# Minibinder substitutions against a Vibrio SnoaL-like protein

The target was a SnoaL-like domain-containing protein from Vibrio.

Target sequence: MELKHLTHAALLAVIEAEHVDEREVERYFASNYQQVADGTVLNLREFKEHLLTLKQLTQSMTVTVVAMAQQDEHVFSRHQVRVEKRTGERSVVEVIAHFQWQAGKIVRCDELSRVIDGDQSDRALASVR

The starting design was a 66-residue minibinder with three helices.

Starting sequence: SVMTEEDEDLEAFRRLLLELAEEEGVSPKERRFLRKLAEGIGDPSEEADREILEAKREVFEERRRQ

The site lay mainly on the target's strands, where hydrophobic Ala67, Ala69, Phe76, Ile96 and Leu112 sat among charged residues such as Arg78, Asp110 and Arg114. A nearby target loop contributed Asp38. All structures and binding outcomes below came from computation rather than measurement.

Each mutant was built from and compared with the baseline, meaning the best design so far, initially the starting design.

## 1. E30V

Taken on its own, E30V appeared to disfavor predicted binding. Binder Glu30, in helix 2, had no steady target contact, and the valine mutant could not be placed reliably, so the contacts did not explain the loss. Valine's lack of charge or low helix propensity may have mattered. Glu30 was kept.

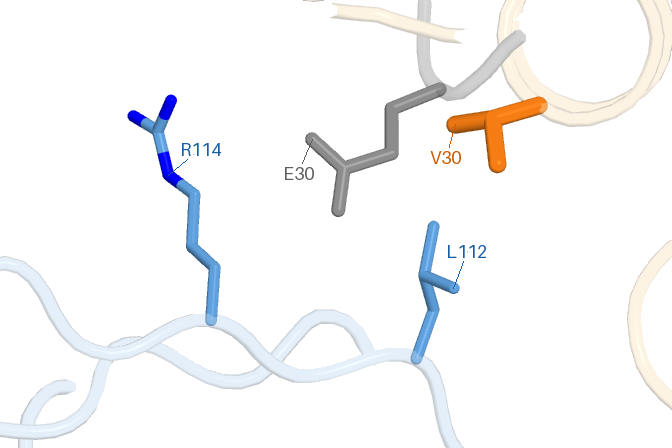
E30V near target Leu112 and Arg114, with the old side chain in gray, the new one in orange and target residues in blue. Dashes in these pictures mark polar contacts in a single prediction; the text goes by what most predictions agree on, which may be fewer bonds.

## 2. D7E

Our model estimated that D7E left binding about the same. Neither aspartate nor the longer glutamate engaged the target steadily from this helix 1 position. Elsewhere, binder Lys56 lost its salt bridge to target Asp110 at no evident cost. The substitution was not adopted.

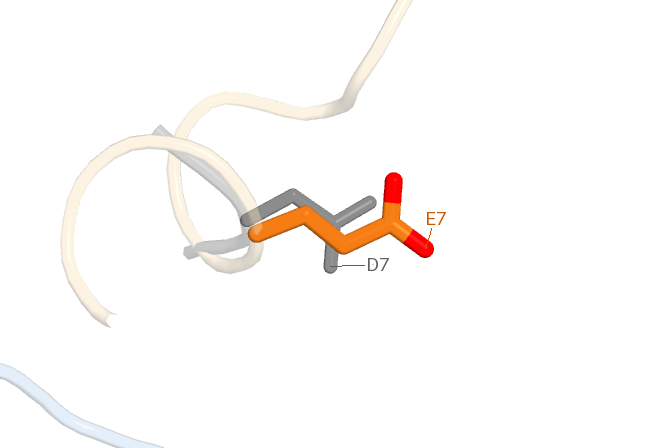
D7E, with no target residue close enough to be drawn.

## 3. F33D

Predicted binding after F33D was reduced. Binder Phe33, in helix 2, had rested against target Leu112, whereas the mutant had no dependable bound structure. A short, charged aspartate was probably a poor replacement for an aromatic ring beside that hydrophobic side chain. Phe33 stayed.

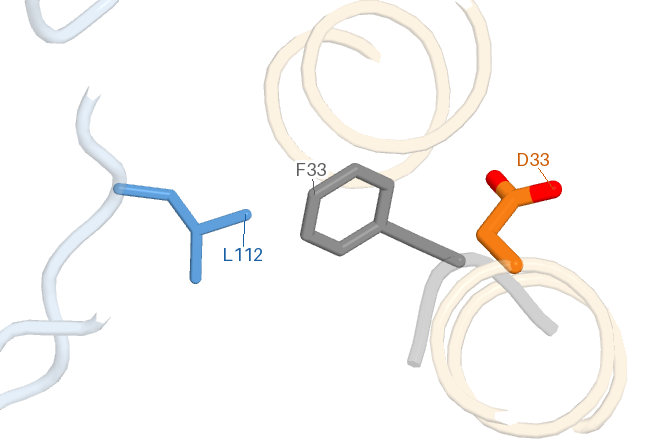
F33D beside target Leu112.

## 4. F13D

The computed affinity with F13D trailed far behind the baseline's. From helix 1, binder Phe13 had covered target Ala67, Ala69, Phe76, Ser77 and Arg78. The mutant's placement was uncertain, but aspartate likely gave up this broad packing and introduced a charge that would be costly to bury. It was discarded.

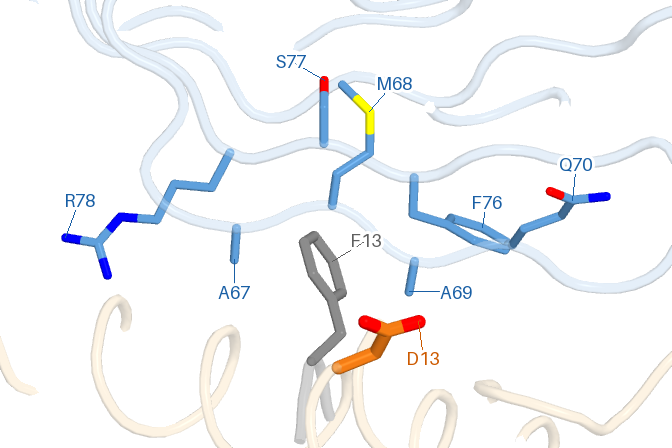
F13D laid onto the earlier design's pose, near target Ala67, Ala69, Phe76, Ser77 and Arg78.

## 5. D9Q

On its own, D9Q appeared binding-neutral in the model. Binder Asp9, in helix 1, had formed a salt bridge with target Lys4 and touched Ala69; glutamine hydrogen-bonded to Lys4 instead. Binder Leu10 and Leu34 gained contact with target Ala69 and Ile96, respectively, while binder Lys56 lost its bridge to target Asp110. These changes may have balanced out, and Asp9 was retained.

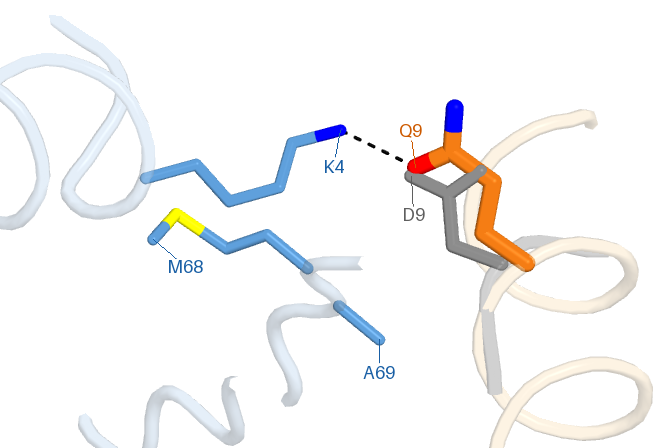
D9Q with target Lys4, Met68 and Ala69.

## 6. R63M

Our model estimated that R63M diminished binding. Binder Arg63, in helix 3, had made a salt bridge to target Asp38, hydrogen-bonded to the backbone of target Ser113 and lain against target Arg123 despite their like charges. No reliable complex emerged for the mutant. Methionine's inability to reproduce those polar interactions was a plausible cause, and Arg63 stayed.

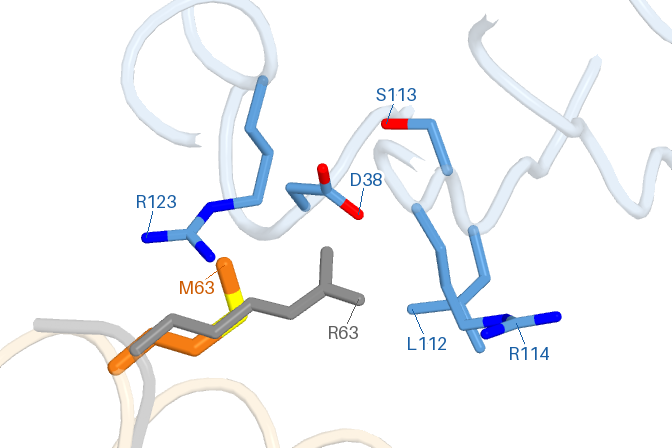
R63M laid onto the earlier design's pose, near target Asp38, Ser113 and Arg123.

## 7. L20D

Predicted binding after L20D was essentially unchanged. Binder Leu20, in helix 1, had packed against target Arg78 and Ile96. Aspartate formed a salt bridge with Arg78 but also approached the like charge of target Glu94, and binder Leu16 lost its packing against Arg78. The new ion pair seemed only to offset these costs, so Leu20 was kept.

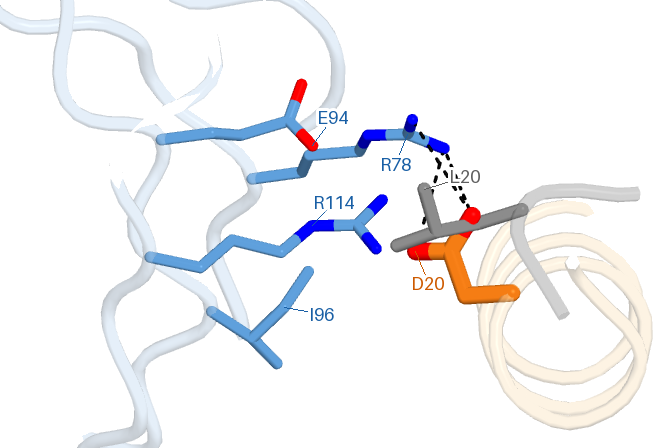
L20D among target Arg78, Glu94, Ile96 and Arg114.

## 8. F13L

The predicted affinity conferred by F13L trailed that of the baseline, though by less than with aspartate. The mutant's contacts could not be assigned. Leucine preserved hydrophobicity, but probably could not cover the surface around target Ala69 and Phe76 as the flat ring of binder Phe13 had. The baseline stood.

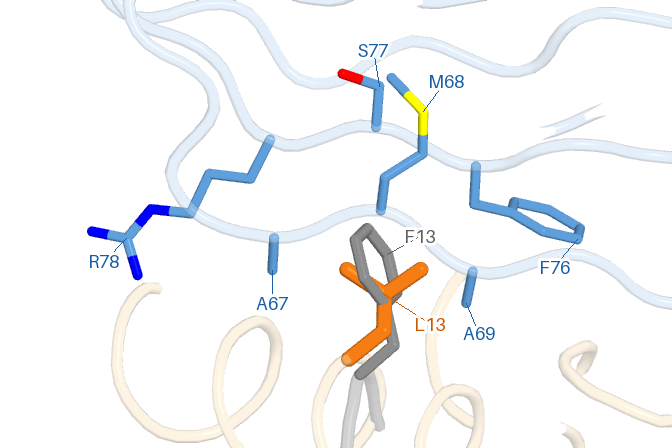
F13L facing target Ala67, Ala69, Phe76 and Arg78.

## 9. E23Y

Taken alone, E23Y appeared to disfavor modelled binding. Binder Glu23, in the loop after helix 1, had formed a salt bridge with target Arg78. The mutant gave no trustworthy arrangement on the target, but a bulky, neutral tyrosine presumably forfeited that attraction. Glu23 was retained.

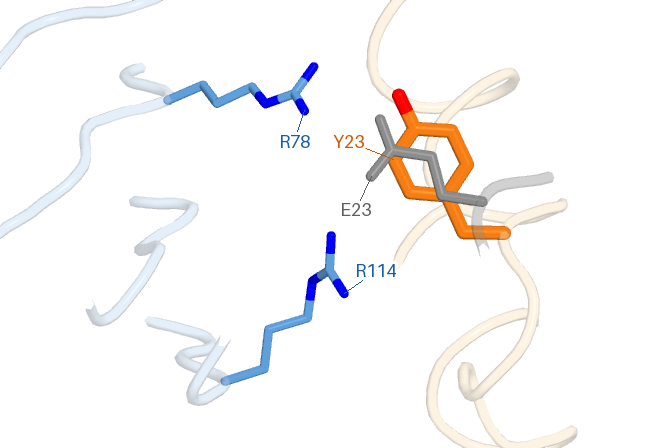
E23Y near target Arg78 and Arg114.

## 10. F13N

Our model estimated that F13N greatly diminished binding, and the mutant was dropped. Its bound position was unresolved. Because neutral asparagine fared much like aspartate, charge alone seemed insufficient to explain the losses at binder position 13. The patch around target Ala67, Ala69 and Phe76 more likely needed a large nonpolar partner.

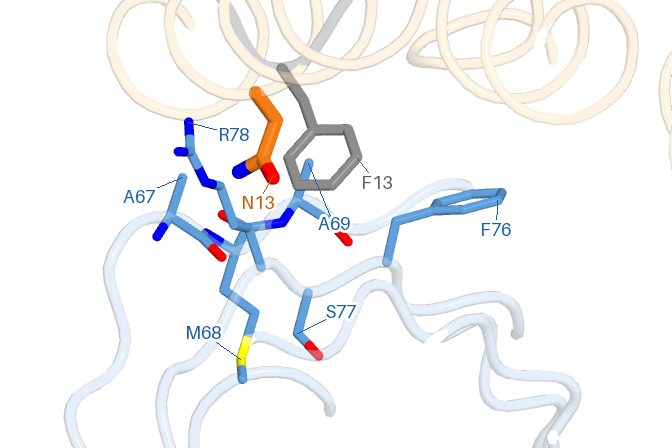
F13N with target Ala67, Ala69, Phe76 and Arg78.

## 11. L10Y

Computed binding after L10Y was reduced. Binder Leu10, in helix 1, had nestled against target Gln70, Gln71 and Phe76. Tyrosine's larger ring and polar hydroxyl may have fitted that space poorly, although there was no reliable mutant structure to show it. Leu10 stayed.

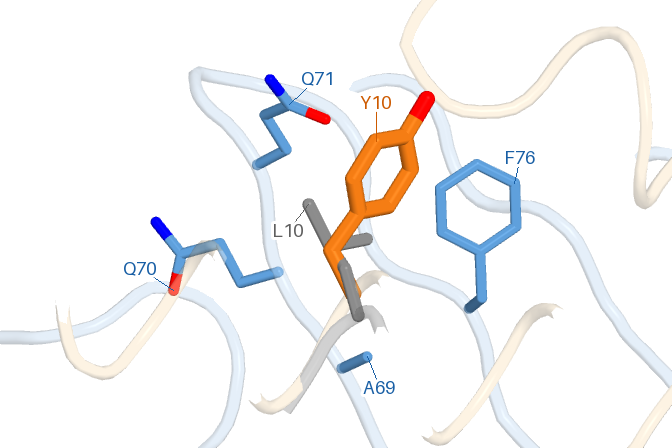
L10Y beside target Ala69, Gln70, Gln71 and Phe76.

## 12. D9A+F13V

The modelled affinity with D9A+F13V fell below the baseline's, and the mutant's interface was uncertain. Alanine could not keep binder Asp9's salt bridge to target Lys4, while valine offered the target's strands less surface than binder Phe13 had. The result fitted the other position 13 mutants, but the two effects could not be separated. Neither substitution was kept.

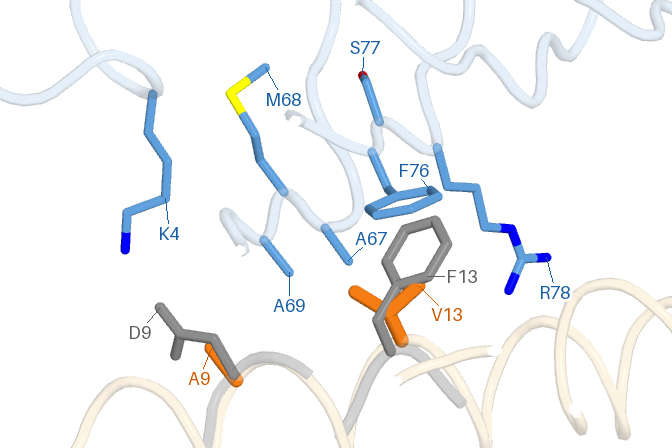
D9A+F13V near target Lys4, Ala67, Ala69, Phe76 and Arg78.

## 13. F60L

Taken on its own, F60L appeared to favor predicted binding strongly. Binder Phe60, in helix 3, had lain against target Asp38 and Gly39; leucine kept only the Asp38 contact. Binder Val59 now reached target Leu112, and binder Lys56 lost its bridge to target Asp110. The smaller side chain may have let helix 3 settle more favorably, though the contacts only partly explained so large a gain. This mutant became the baseline.

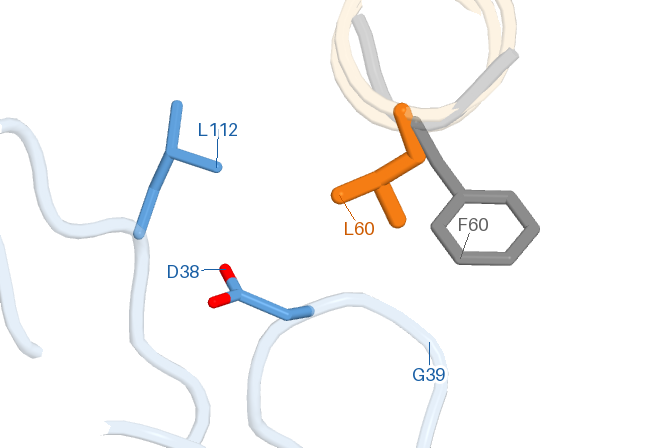
F60L with target Asp38, Gly39 and Leu112.

## 14. L17M+K56L

Our model estimated that L17M+K56L sharply diminished binding. In the new baseline, binder Leu17 in helix 1 touched target Ile96, and binder Lys56 in helix 3 hydrogen-bonded to the backbone of target Glu111. The mutant could not be positioned with confidence. Loss of the lysine's polar group, poorer packing by flexible methionine, or both could have been responsible. The pair was discarded.

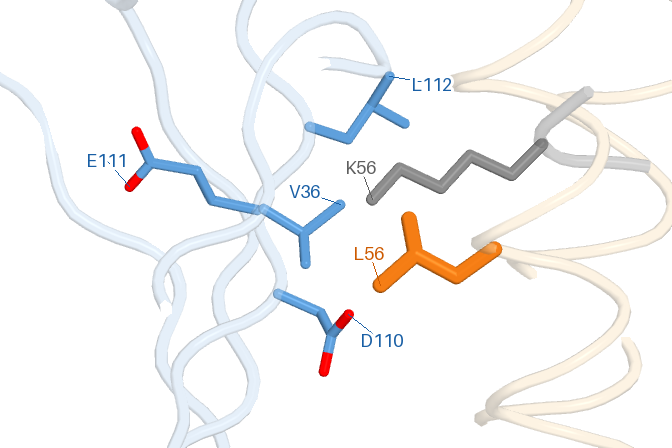
K56L near target Val36, Asp110, Glu111 and Leu112.

## 15. L37F

Predicted binding after L37F was improved. Binder Leu37, in helix 2, had only grazed target Ile96, whereas phenylalanine packed against target Phe76, Ile96, Ala97 and His98. The ring probably filled space that leucine had left open.

Elsewhere, binder Glu30 gained packing and a salt bridge with target Arg114, binder Phe13 reached target Met68, and binder Asp9 lost contact with target Ala69. L37F joined F60L in the baseline.

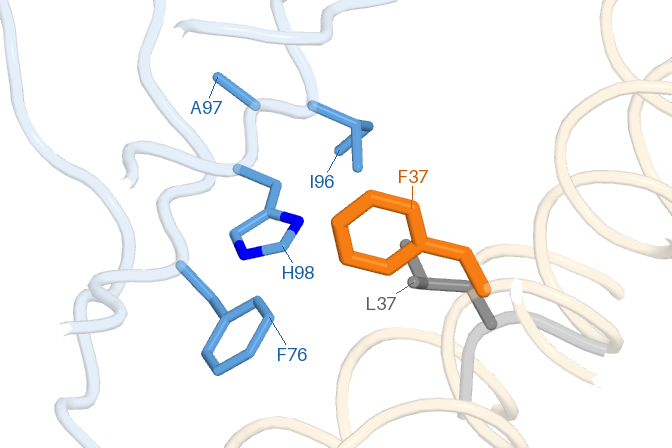
L37F facing target Phe76, Ile96, Ala97 and His98.

## 16. L16S+I41A

The computed affinity conferred by L16S+I41A exceeded that of the baseline. Binder Leu16, in helix 1, had merely brushed target Val66, Ala67 and Arg78; serine hydrogen-bonded to Arg78 through both backbone and side chain. In a binder loop, Ala41 kept the contact that Ile41 had made with target Phe76.

Binder Leu17 gained packing against target Arg78, and binder Asp9 returned to target Ala69. Meanwhile, binder Leu10 left target Gln71 and Phe76, binder Phe13 left target Met68, and binder Glu5 approached the like charge of target Glu2. The new hydrogen bonding may have helped, but neither substitution was tested alone. Both were carried forward.

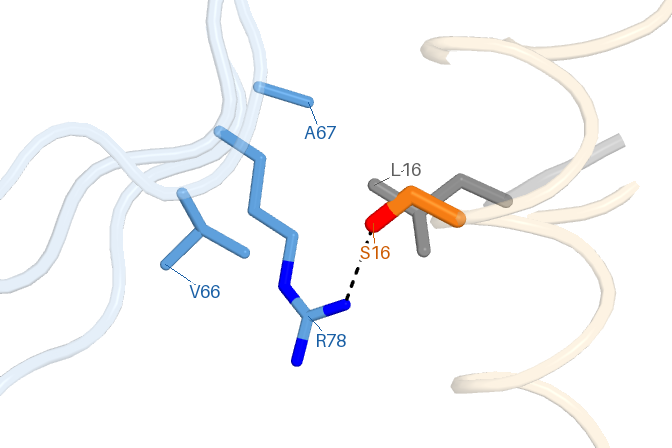
L16S beside target Val66, Ala67 and Arg78.

## 17. V26L

By itself, V26L appeared binding-neutral in the prediction. Binder Val26, in the loop before helix 2, had scarcely reached target Arg114. The longer leucine packed against that arginine, but binder Glu30 lost its salt bridge to it, suggesting a roughly even trade. Val26 was kept.

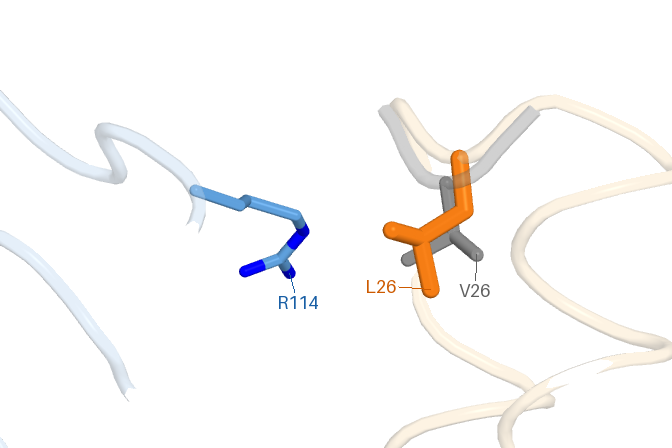
V26L next to target Arg114.

## 18. E30N

Our model estimated that E30N diminished binding. Binder Glu30's salt bridge to target Arg114 gave way to a glancing contact from the shorter, neutral asparagine. Binder Arg63 regained a salt bridge to target Asp38, apparently without compensating. Glutamate's charge and reach seemed useful here, and the baseline was retained.

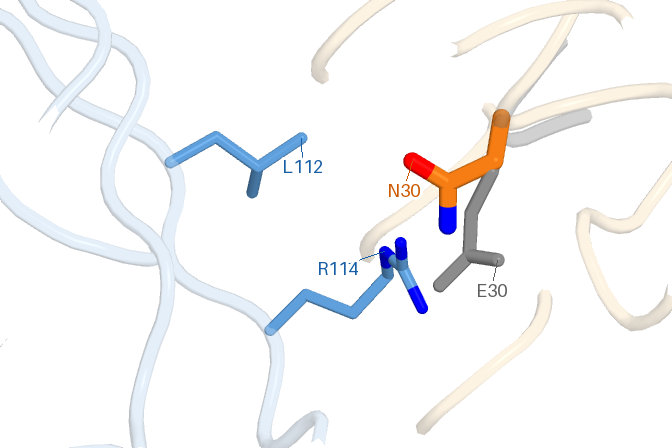
E30N near target Leu112 and Arg114.

## The final design and what the target wants

The best design was mutant 16, which carried L16S+L37F+I41A+F60L. It ranked far above the start in predicted binding, and its interface was modelled with confidence.

Final sequence: SVMTEEDEDLEAFRRSLLELAEEEGVSPKERRFLRKFAEGAGDPSEEADREILEAKREVLEERRRQ

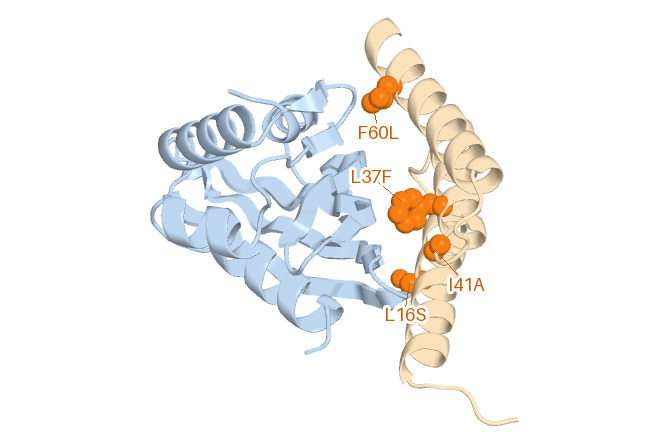
The final complex, with the target in pale blue, the binder in pale orange and side chains that differ from the start as orange spheres.

The predictions favored aromatic rings at binder positions 13 and 37, the first over target Ala67, Ala69 and Phe76, the second against target Phe76, Ile96 and His98. Hydrophobic binder residues Leu17, Phe33, Leu34 and Val59 extended this layer across target Ile96 and Leu112. Larger was not always better: leucine was preferred to phenylalanine at binder position 60 and to tyrosine at position 10.

Around that core, the predictions favored glutamate at binder position 30 for target Arg114 and arginine at position 63 near the backbone of target Ser113. The best design also paired binder Ser16, introduced together with Ala41, with target Arg78, and binder Lys56 with the backbone of target Glu111. Binder positions 7, 9, 20 and 26 tolerated the substitutions tried.

The predictions argued most strongly against small polar residues at binder position 13 and against L17M+K56L. They also disfavored leucine at 13, tyrosine at 23, aspartate at 33, and the neutral replacements tried for binder Glu30 and Arg63.